Mutating an antibody Fv against a Dabb family protein from Oceanospirillaceae

Target sequence: MLQHYITLKFKEGTPEAHRDEFCRRMLALQESIDEVKEIQIGRDIVNEARSWHLLIKLVVADIDSLKRYQAHPEHQALIAFNGPYVDVIGVVDFNNFI

Starting Fv, with heavy and light chains each numbered sequentially: VH: QVQLKESGPGLVAPSQSLSITCTVSGFSSTSPHDHWVRQPPGKGLEWLGVILDNGNELYNSALMSRVSISKDNSKSQVFLKMKSLQTDDTAMYYCARRFAGGEGSPGGLYYWGQGTSVTVSS VL: QAVVTQESALTTSPGETVTLTCRSSTGPIMDYHRPNWVQEKPDHLFTGLIGGTNNRAPGVPARFSGSLIGDKAALTITGAQTEDEAIYFCALLHAANRVFGGGTKLTVL

Predicted starting complex, target first:
């Protein structure tokens, strides 16, 4: 199974209501997109200069499944909703933890 | 055969909190997702939220500040809690179980409890 | 914010084929909106018939089928029976909300 981990920082001044709605819609993709096997979201609680705001775990079957997920209309709609508020995204893709 | 039964308080005063328990019996080997739905008198159905098999919770965006769902798998129970009740929260309250479906197809809200009546009144 | 619209009432006769429809205010209904069909009989007896557009629940008679027709989701009863007299709700998944239609009262005469 392919692990797709995302780190995300929102732009300064992003409303808490938007952040909550993003998380809600992100979790709902496991309901609407067949390729999605699992989604988990962690919210940062330490809030240091180097801290990100969210860590998102997405599990799909393989790289081809990841590509279909990324092209899926529901994922594209989420990107359009969230994109104006994103400062920085980081990504790590791997099969197994060490 | 899956069976669901809701148990709730019946009458609740305004501004109070509601707790309803859904007890699930019968077996399925599939991964269940448990929903809460309500129907106000003479009106249609309103979805409240779901607790997924993996423990993730999704709520109706209009109600998410007041609603929480939890479960106790060891007792086969699912819980609805709702705070700050008003008279327009008067409804029949249902739990419904959805399975992830078979290979290649999503499942549906196939199994429903008989519902429990909640009246919010002084 | 999505509004799900159904016929308020339909009448059919035993043996006839009847199709109930479900429309979304946001546009065409796709499989990823996860159309669900639920039957209500007296007193508040709810039974799920169809999930994921066309996936029939265990024990539901084969005369019930789900589909997408044009921009709508549809529930078709092929050879309606008198016990099919009920209220039928569709539900759709929109922007992480499940939204029910107002329900269709089916009368079988």
């Amino acid at each position: 199974m392919l692990q797709h981990y995302i780190t995300l920082k929102f732009k300064e001044g992003t409303p808490e209501a938007h952040r909550d709605e993003f998380c809600r819609r992100m979790l709902a993709l496991q309901e609407s997109i067949d390729e999605v096997k699992e989604i988990q979201i962690g919210r940062d609680i330490v809030n240091e200069a180097r801290s990100w705001h969210l860590l998102i775990k997405l599990v799909v079957a393989d790289i081809d499944s990841l590509k279909r997920y990324q092209a899926h209309p529901e994922h594209q709609a989420l990107i359009a909703f969230n994109g104006p508020y994103v400062d920085v995204i980081g990504v790590v893709d791997f099969n197994n933890f060490i | 055969q899956v069976q669901l039964k809701e148990s709730g308080p019946g009458l609740v005063a305004p501004s109070q909190s509601l707790s309803i328990t859904c007890t699930v019996s019968g077996f399925s080997s599939t991964s269940p997702h448990d929903h809460w739905v309500r129907q106000p008198p003479g009106k249609g159905l309103e979805w409240l939220g779901v607790i997924l098999d993996n423990g993730n919770e999704l709520y109706n965006s209009a109600l998410m500040s007041r609603v929480s769902i939890s479960k106790d798998n060891s007792k086969s129970q699912v819980f609805l809690k709702m705070k700050s009740l008003q008279t327009d929260d008067t409804a029949m309250y249902y739990c419904a179980r959805r399975f992830a479906g078979g290979e290649g197809s999503p499942g549906g809200l196939y199994y429903w409890g008989q519902g429990t009546s909640v009246t919010v009144s002084s | 914010q999505a509004v799900v619209t159904q016929e308020s009432a339909l009448t059919t006769s035993p043996g006839e084929t009847v199709t109930l429809t479900c429309r979304s205010s946001t546009g065409p209904i796709m499989d990823y909106h996860r159309p669900n069909w639920v039957q209500e009989k007296p007193d508040h007896l709810f039974t799920g018939l169809i999930g994921g557009t066309n996936n029939r629940a265990p024990g539901v008679p084969a005369r019930f089928s789900g589909s997408l027709i044009g921009d709508k989701a549809a529930l078709t009863i092929t050879g309606a029976q008198t016990e099919d007299e009920a209220i039928y709700f569709c539900a759709l998944l929109h922007a992480a909300n499940r939204v029910f239609g107002g329900g269709t009262k089916l009368t079988v005469l």

The structures and binding effects here are a model's plausible guesses, and none has been measured.

Should heavy Y59I be avoided? Not necessarily; it is predicted to be neutral. This CDR-H2 position hydrogen-bonds to the target's helical R24 through its backbone, which isoleucine does just as tyrosine did. The starting design remains the running best.

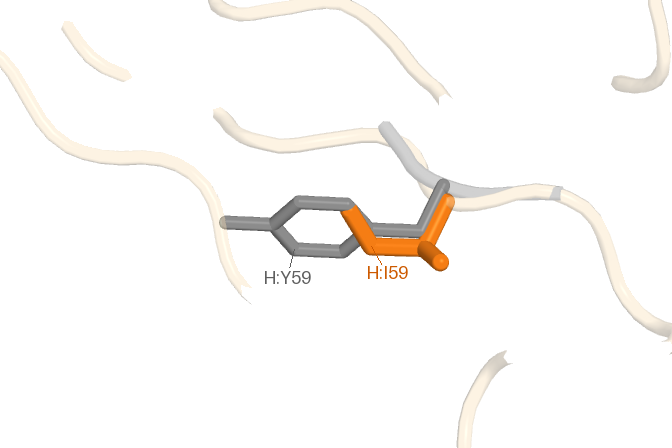
Heavy Y59I has no target residue near enough to draw; in all close-ups the old side chain is gray, the new one orange and the target's residues blue. These views use one predicted model apiece and draw its polar contacts as dashes; the text counts only contacts that most of the models share.

Does heavy N56Q + heavy L58F help, hurt or leave binding alone? It hurts badly in the prediction. In CDR-H2, N56 hydrogen-bonds to the backbone of target I39, and L58 rests against target R24, L27 and A28. The variant cannot be placed reliably on the target. Larger side chains may crowd this patch, but neither mutation can be blamed individually.

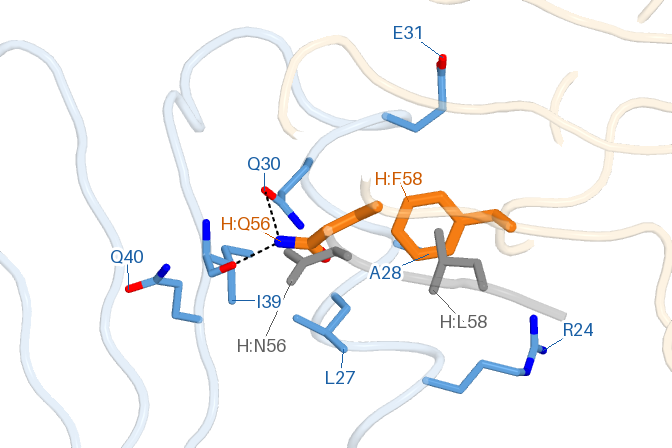
Heavy N56Q + heavy L58F, with target R24, L27, A28, Q30, E31, I39 and Q40.

Is light N97D a gain, a loss or neutral for binding? It is a predicted gain. In CDR-L3, the asparagine's hydrogen bond to target R24 becomes a salt bridge, so adding a complementary charge without changing size probably explains the benefit. Nearby, light A95 gives up its backbone bond to R24 and replaces light A96 against target R25. This variant becomes the running best.

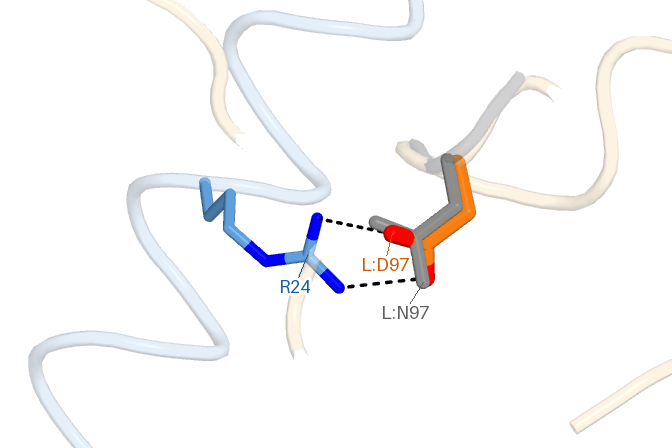
Light N97D, with target R24.

Heavy G107R + light R34N: keep or toss? Toss; predicted binding worsens sharply. Light R34, in CDR-L1, hydrogen-bonds to the backbone of target E31 and S32, lies against S32 and forms a salt bridge with D34. Asparagine holds none of these contacts, and light Y32 also loses touch with S32. The new CDR-H3 arginine pairs with D34 and heavy H33 bonds to E31, but these apparently cannot compensate.

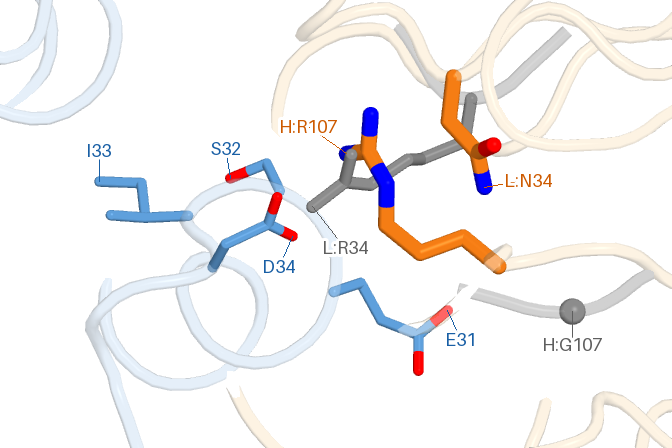
Heavy G107R + light R34N, with target E31, S32, I33 and D34.

Should heavy L52Y + heavy G107R be avoided? No, the pair boosts predicted binding. In CDR-H2, leucine only grazes target Q30 and E31, whereas tyrosine lies against both and hydrogen-bonds to E31. Heavy R98 also settles against E31, though heavy N54 loses its bond to Q30. R107 makes no lasting target contact, so tyrosine is the likelier contributor, but it is not tested alone. Both mutations enter the running best.

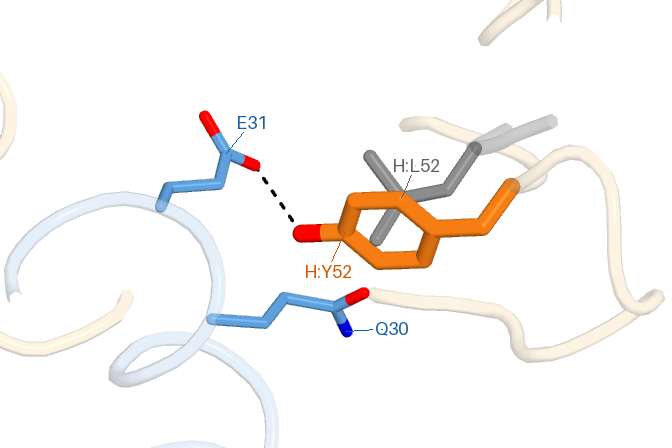
Heavy L52Y, with target Q30 and E31.

How does heavy N56D + heavy Y59E rate: helpful, harmful or neutral? Neutral, by the prediction. Aspartate still touches target L27 but drops the hydrogen bond to the I39 backbone, while glutamate preserves position 59's backbone bond to target R24. The lost bond may be worth little, unless the mutations offset each other. Neither is carried forward.

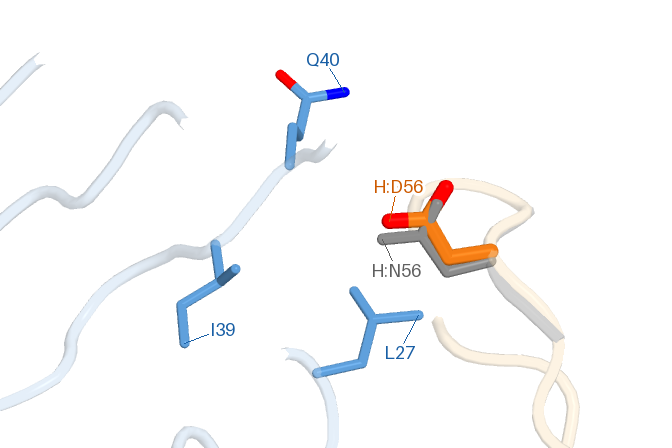
Heavy N56D, with target L27, I39 and Q40.

Would you label heavy S105T a gain, a loss or neutral? Neutral is the computed outcome. Neither serine nor threonine at this CDR-H3 position stays in contact with the target, so the extra methyl group probably has nothing to act on. Serine stays.

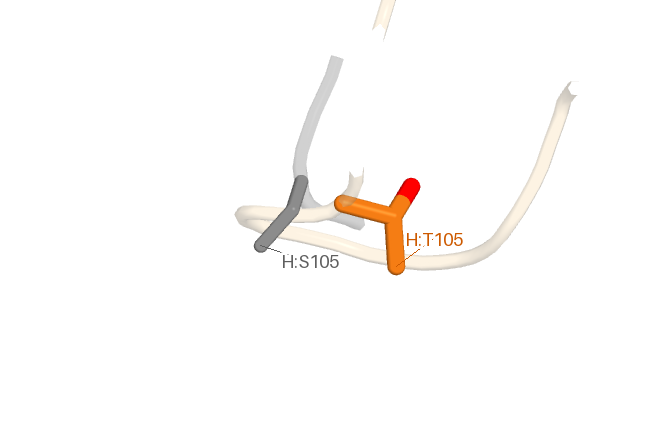
Heavy S105T, with no target residue near enough to draw.

Light D97P: keep or toss, binding-wise? Toss; modelled binding falls steeply. Proline removes the charge that pairs with target R24, and the variant has no dependable bound position. Its rigid ring and missing backbone NH may also distort CDR-L3, where neighboring light A96 bonds to the same arginine.

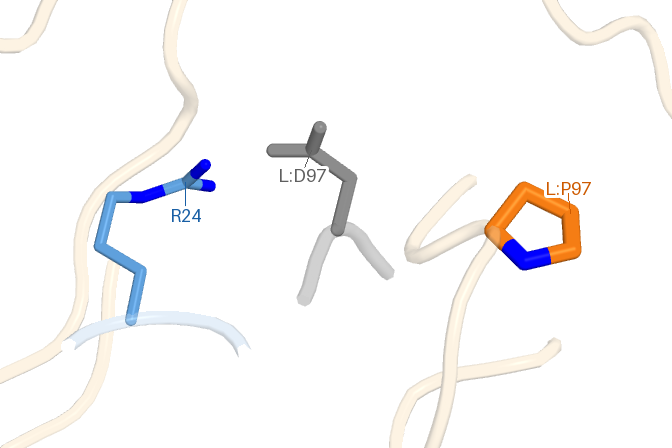
Light D97P overlaid on the earlier design's pose, with target R24.

Should light Y32L + light R34Y be avoided? Yes, predicted binding drops a long way. In CDR-L1, Y32 spreads across target S32, H72, P73 and E74, while leucine reaches only P73. Tyrosine at 34 touches S32 and hydrogen-bonds to target D34, but lacks arginine's salt bridge and backbone bonds. Light A96 also loses its bond to target R24. New heavy-chain bonds to target Q30 and E38 evidently do not make up the difference.

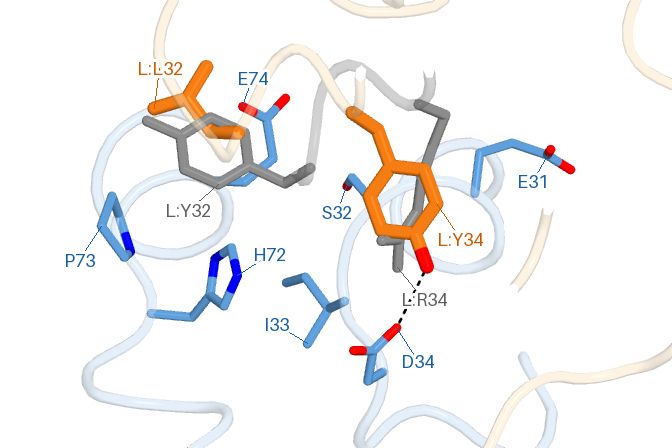
Light Y32L + light R34Y, with target E31, S32, I33, D34, H72, P73 and E74.

Rate heavy L58W + light R34H: does it help, hurt or do neither? It is predicted to hurt severely, and no trustworthy bound arrangement emerges. Tryptophan may be too bulky for leucine's place against target R24 and A28. Histidine, shorter than arginine and mostly uncharged, seems ill suited to holding target E31, S32 and D34. Either or both could be responsible.

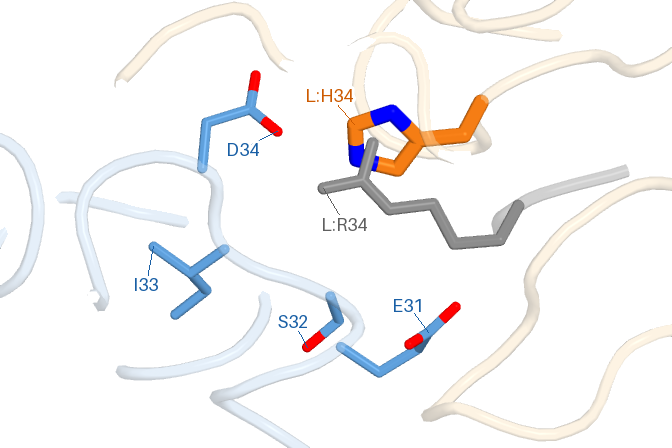
Light R34H, with target E31, S32, I33 and D34.

Is light R34G a gain, a loss or neutral? It is a predicted loss. Glycine gives up all of arginine's contacts with target E31, S32 and D34. Heavy R107 takes over the salt bridge to D34 and heavy N54 bonds to target E38, which may soften the fall. This lone mutation isolates the value of light R34 and suggests that its backbone bonds and close fit matter alongside its charge.

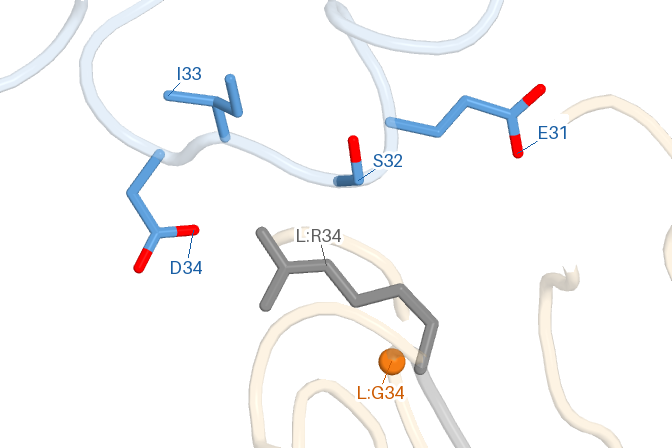
Light R34G, with target E31, S32, I33 and D34.

Keep or toss heavy Y52F + heavy P106W? Toss; binding is expected to weaken. Phenylalanine still lies against target Q30 and E31 but has no hydroxyl to bond to E31. In CDR-H3, proline only brushes target D34 and tryptophan finds no stable contact, although heavy R107 now pairs with D34. The missing hydroxyl is a plausible cause, but replacing proline could also alter the loop.

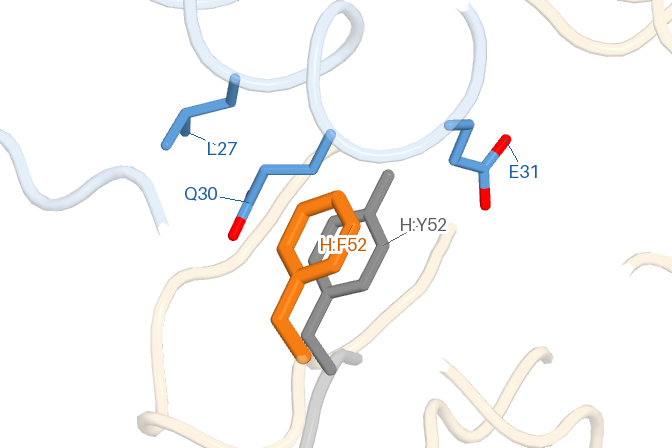
Heavy Y52F, with target L27, Q30 and E31.

Should light Y32R be avoided? Yes, computed binding drops. Arginine forms a salt bridge with target E74 and still touches H72, but leaves S32 and P73 uncovered. A broad aromatic ring appears to serve this surface better than a flexible chain with a matching charge.

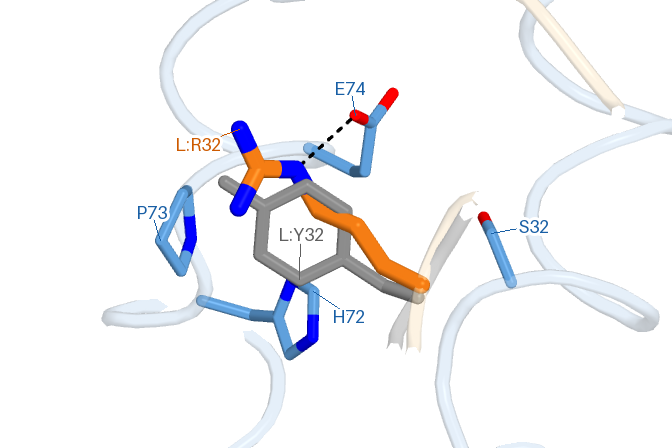
Light Y32R, with target S32, H72, P73 and E74.

Does heavy Y59S help, hurt or make no difference? It makes no real difference to predicted binding. The backbone bond to target R24 survives with serine, as it does with isoleucine and glutamate, suggesting that the side chain matters little here. The running best keeps tyrosine.

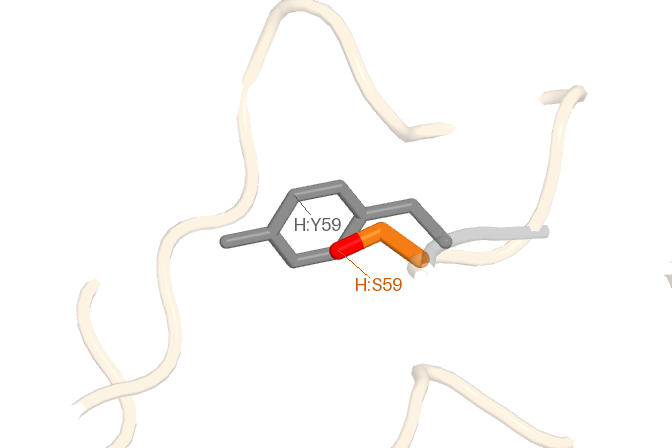
Heavy Y59S, with no target residue near enough to draw.

Which label fits heavy N56S: gain, loss or neutral? Gain, according to the prediction. Serine gives up asparagine's bond to the target I39 backbone and only skims L27, I39 and Q40. However, neighboring heavy N54 now hydrogen-bonds to target E38 and rests against Q40. The smaller residue may let CDR-H2 settle against this strand, which would fit the lack of benefit in the variants carrying aspartate or glutamine. Serine joins the running best.

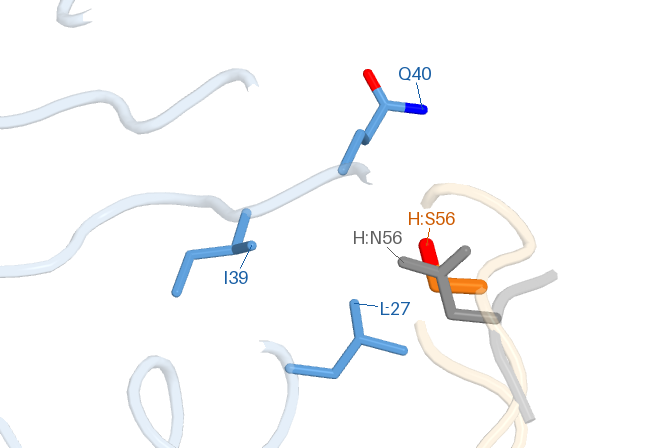
Heavy N56S, with target L27, I39 and Q40.

Light A96W + light D97A: keep or toss? Toss; predicted binding worsens. Tryptophan stays against target R24 and R25 and adds a hydrogen bond to E21, but the backbone bond from position 96 to R24 disappears. Alanine at 97 forfeits the salt bridge to R24. Heavy Y59 also loses its bond to R24, and heavy E103 its pairing with target K37. A looser hold on R24 is a likely cause, though the mutations are not separated.

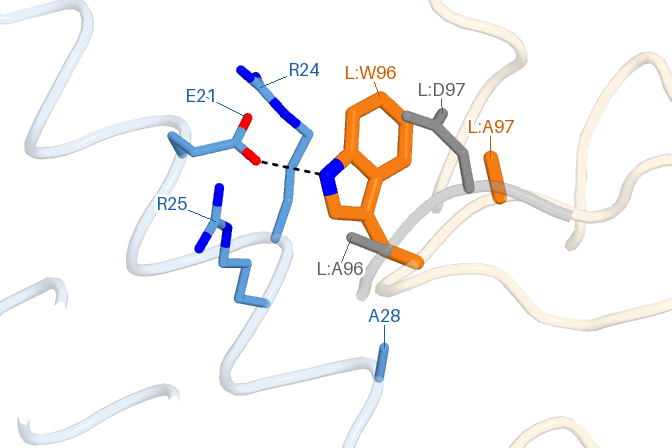
Light A96W + light D97A, with target E21, R24, R25 and A28.

The best design overall carries heavy L52Y + heavy N56S + heavy G107R + light N97D. It is predicted to bind far better than the start, and its interface is modelled with confidence.

Final sequence: VH: QVQLKESGPGLVAPSQSLSITCTVSGFSSTSPHDHWVRQPPGKGLEWLGVIYDNGSELYNSALMSRVSISKDNSKSQVFLKMKSLQTDDTAMYYCARRFAGGEGSPRGLYYWGQGTSVTVSS VL: QAVVTQESALTTSPGETVTLTCRSSTGPIMDYHRPNWVQEKPDHLFTGLIGGTNNRAPGVPARFSGSLIGDKAALTITGAQTEDEAIYFCALLHAADRVFGGGTKLTVL

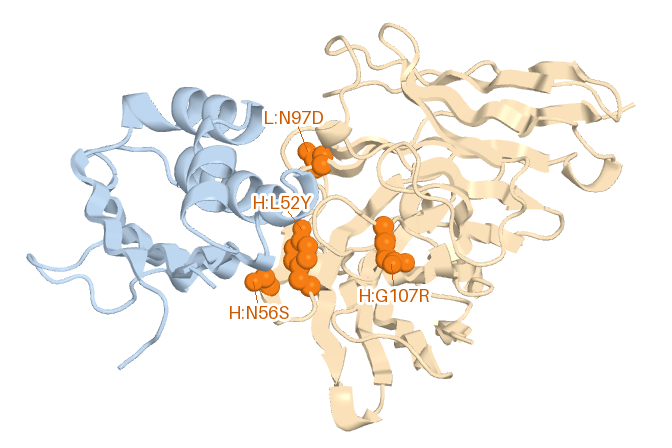
The whole final complex, with the target pale blue, the binder pale orange and the side chains that differ from the start as orange spheres.

The predictions favor a binder that grips the target from R24 to D34 with complementary charges and well-fitted side chains. Target R24 is best served by aspartate at light 97, supported by backbone bonds from light A96 and heavy Y59. Target E31 takes salt bridges from heavy R98 and light R98, both untested, and a hydrogen bond from tyrosine at heavy 52. Light 34 favors arginine, which reaches both the E31 and S32 backbone and the D34 carboxylate. Light 32 favors tyrosine across target S32 and H72 to E74, while a small serine at heavy 56 appears to help heavy N54 engage target E38 to Q40.

The side chains at heavy 59 and 105 look tolerant of the changes tried, and heavy R107 has no demonstrated benefit of its own. The predictions argue against replacing light R34 or Y32 and against removing the charge at light 97, especially with proline. Aromatic bulk at heavy 58 is also suspect, although it appears only alongside other mutations. A new salt bridge or hydrogen bond is no assurance of better predicted binding when it costs established contacts.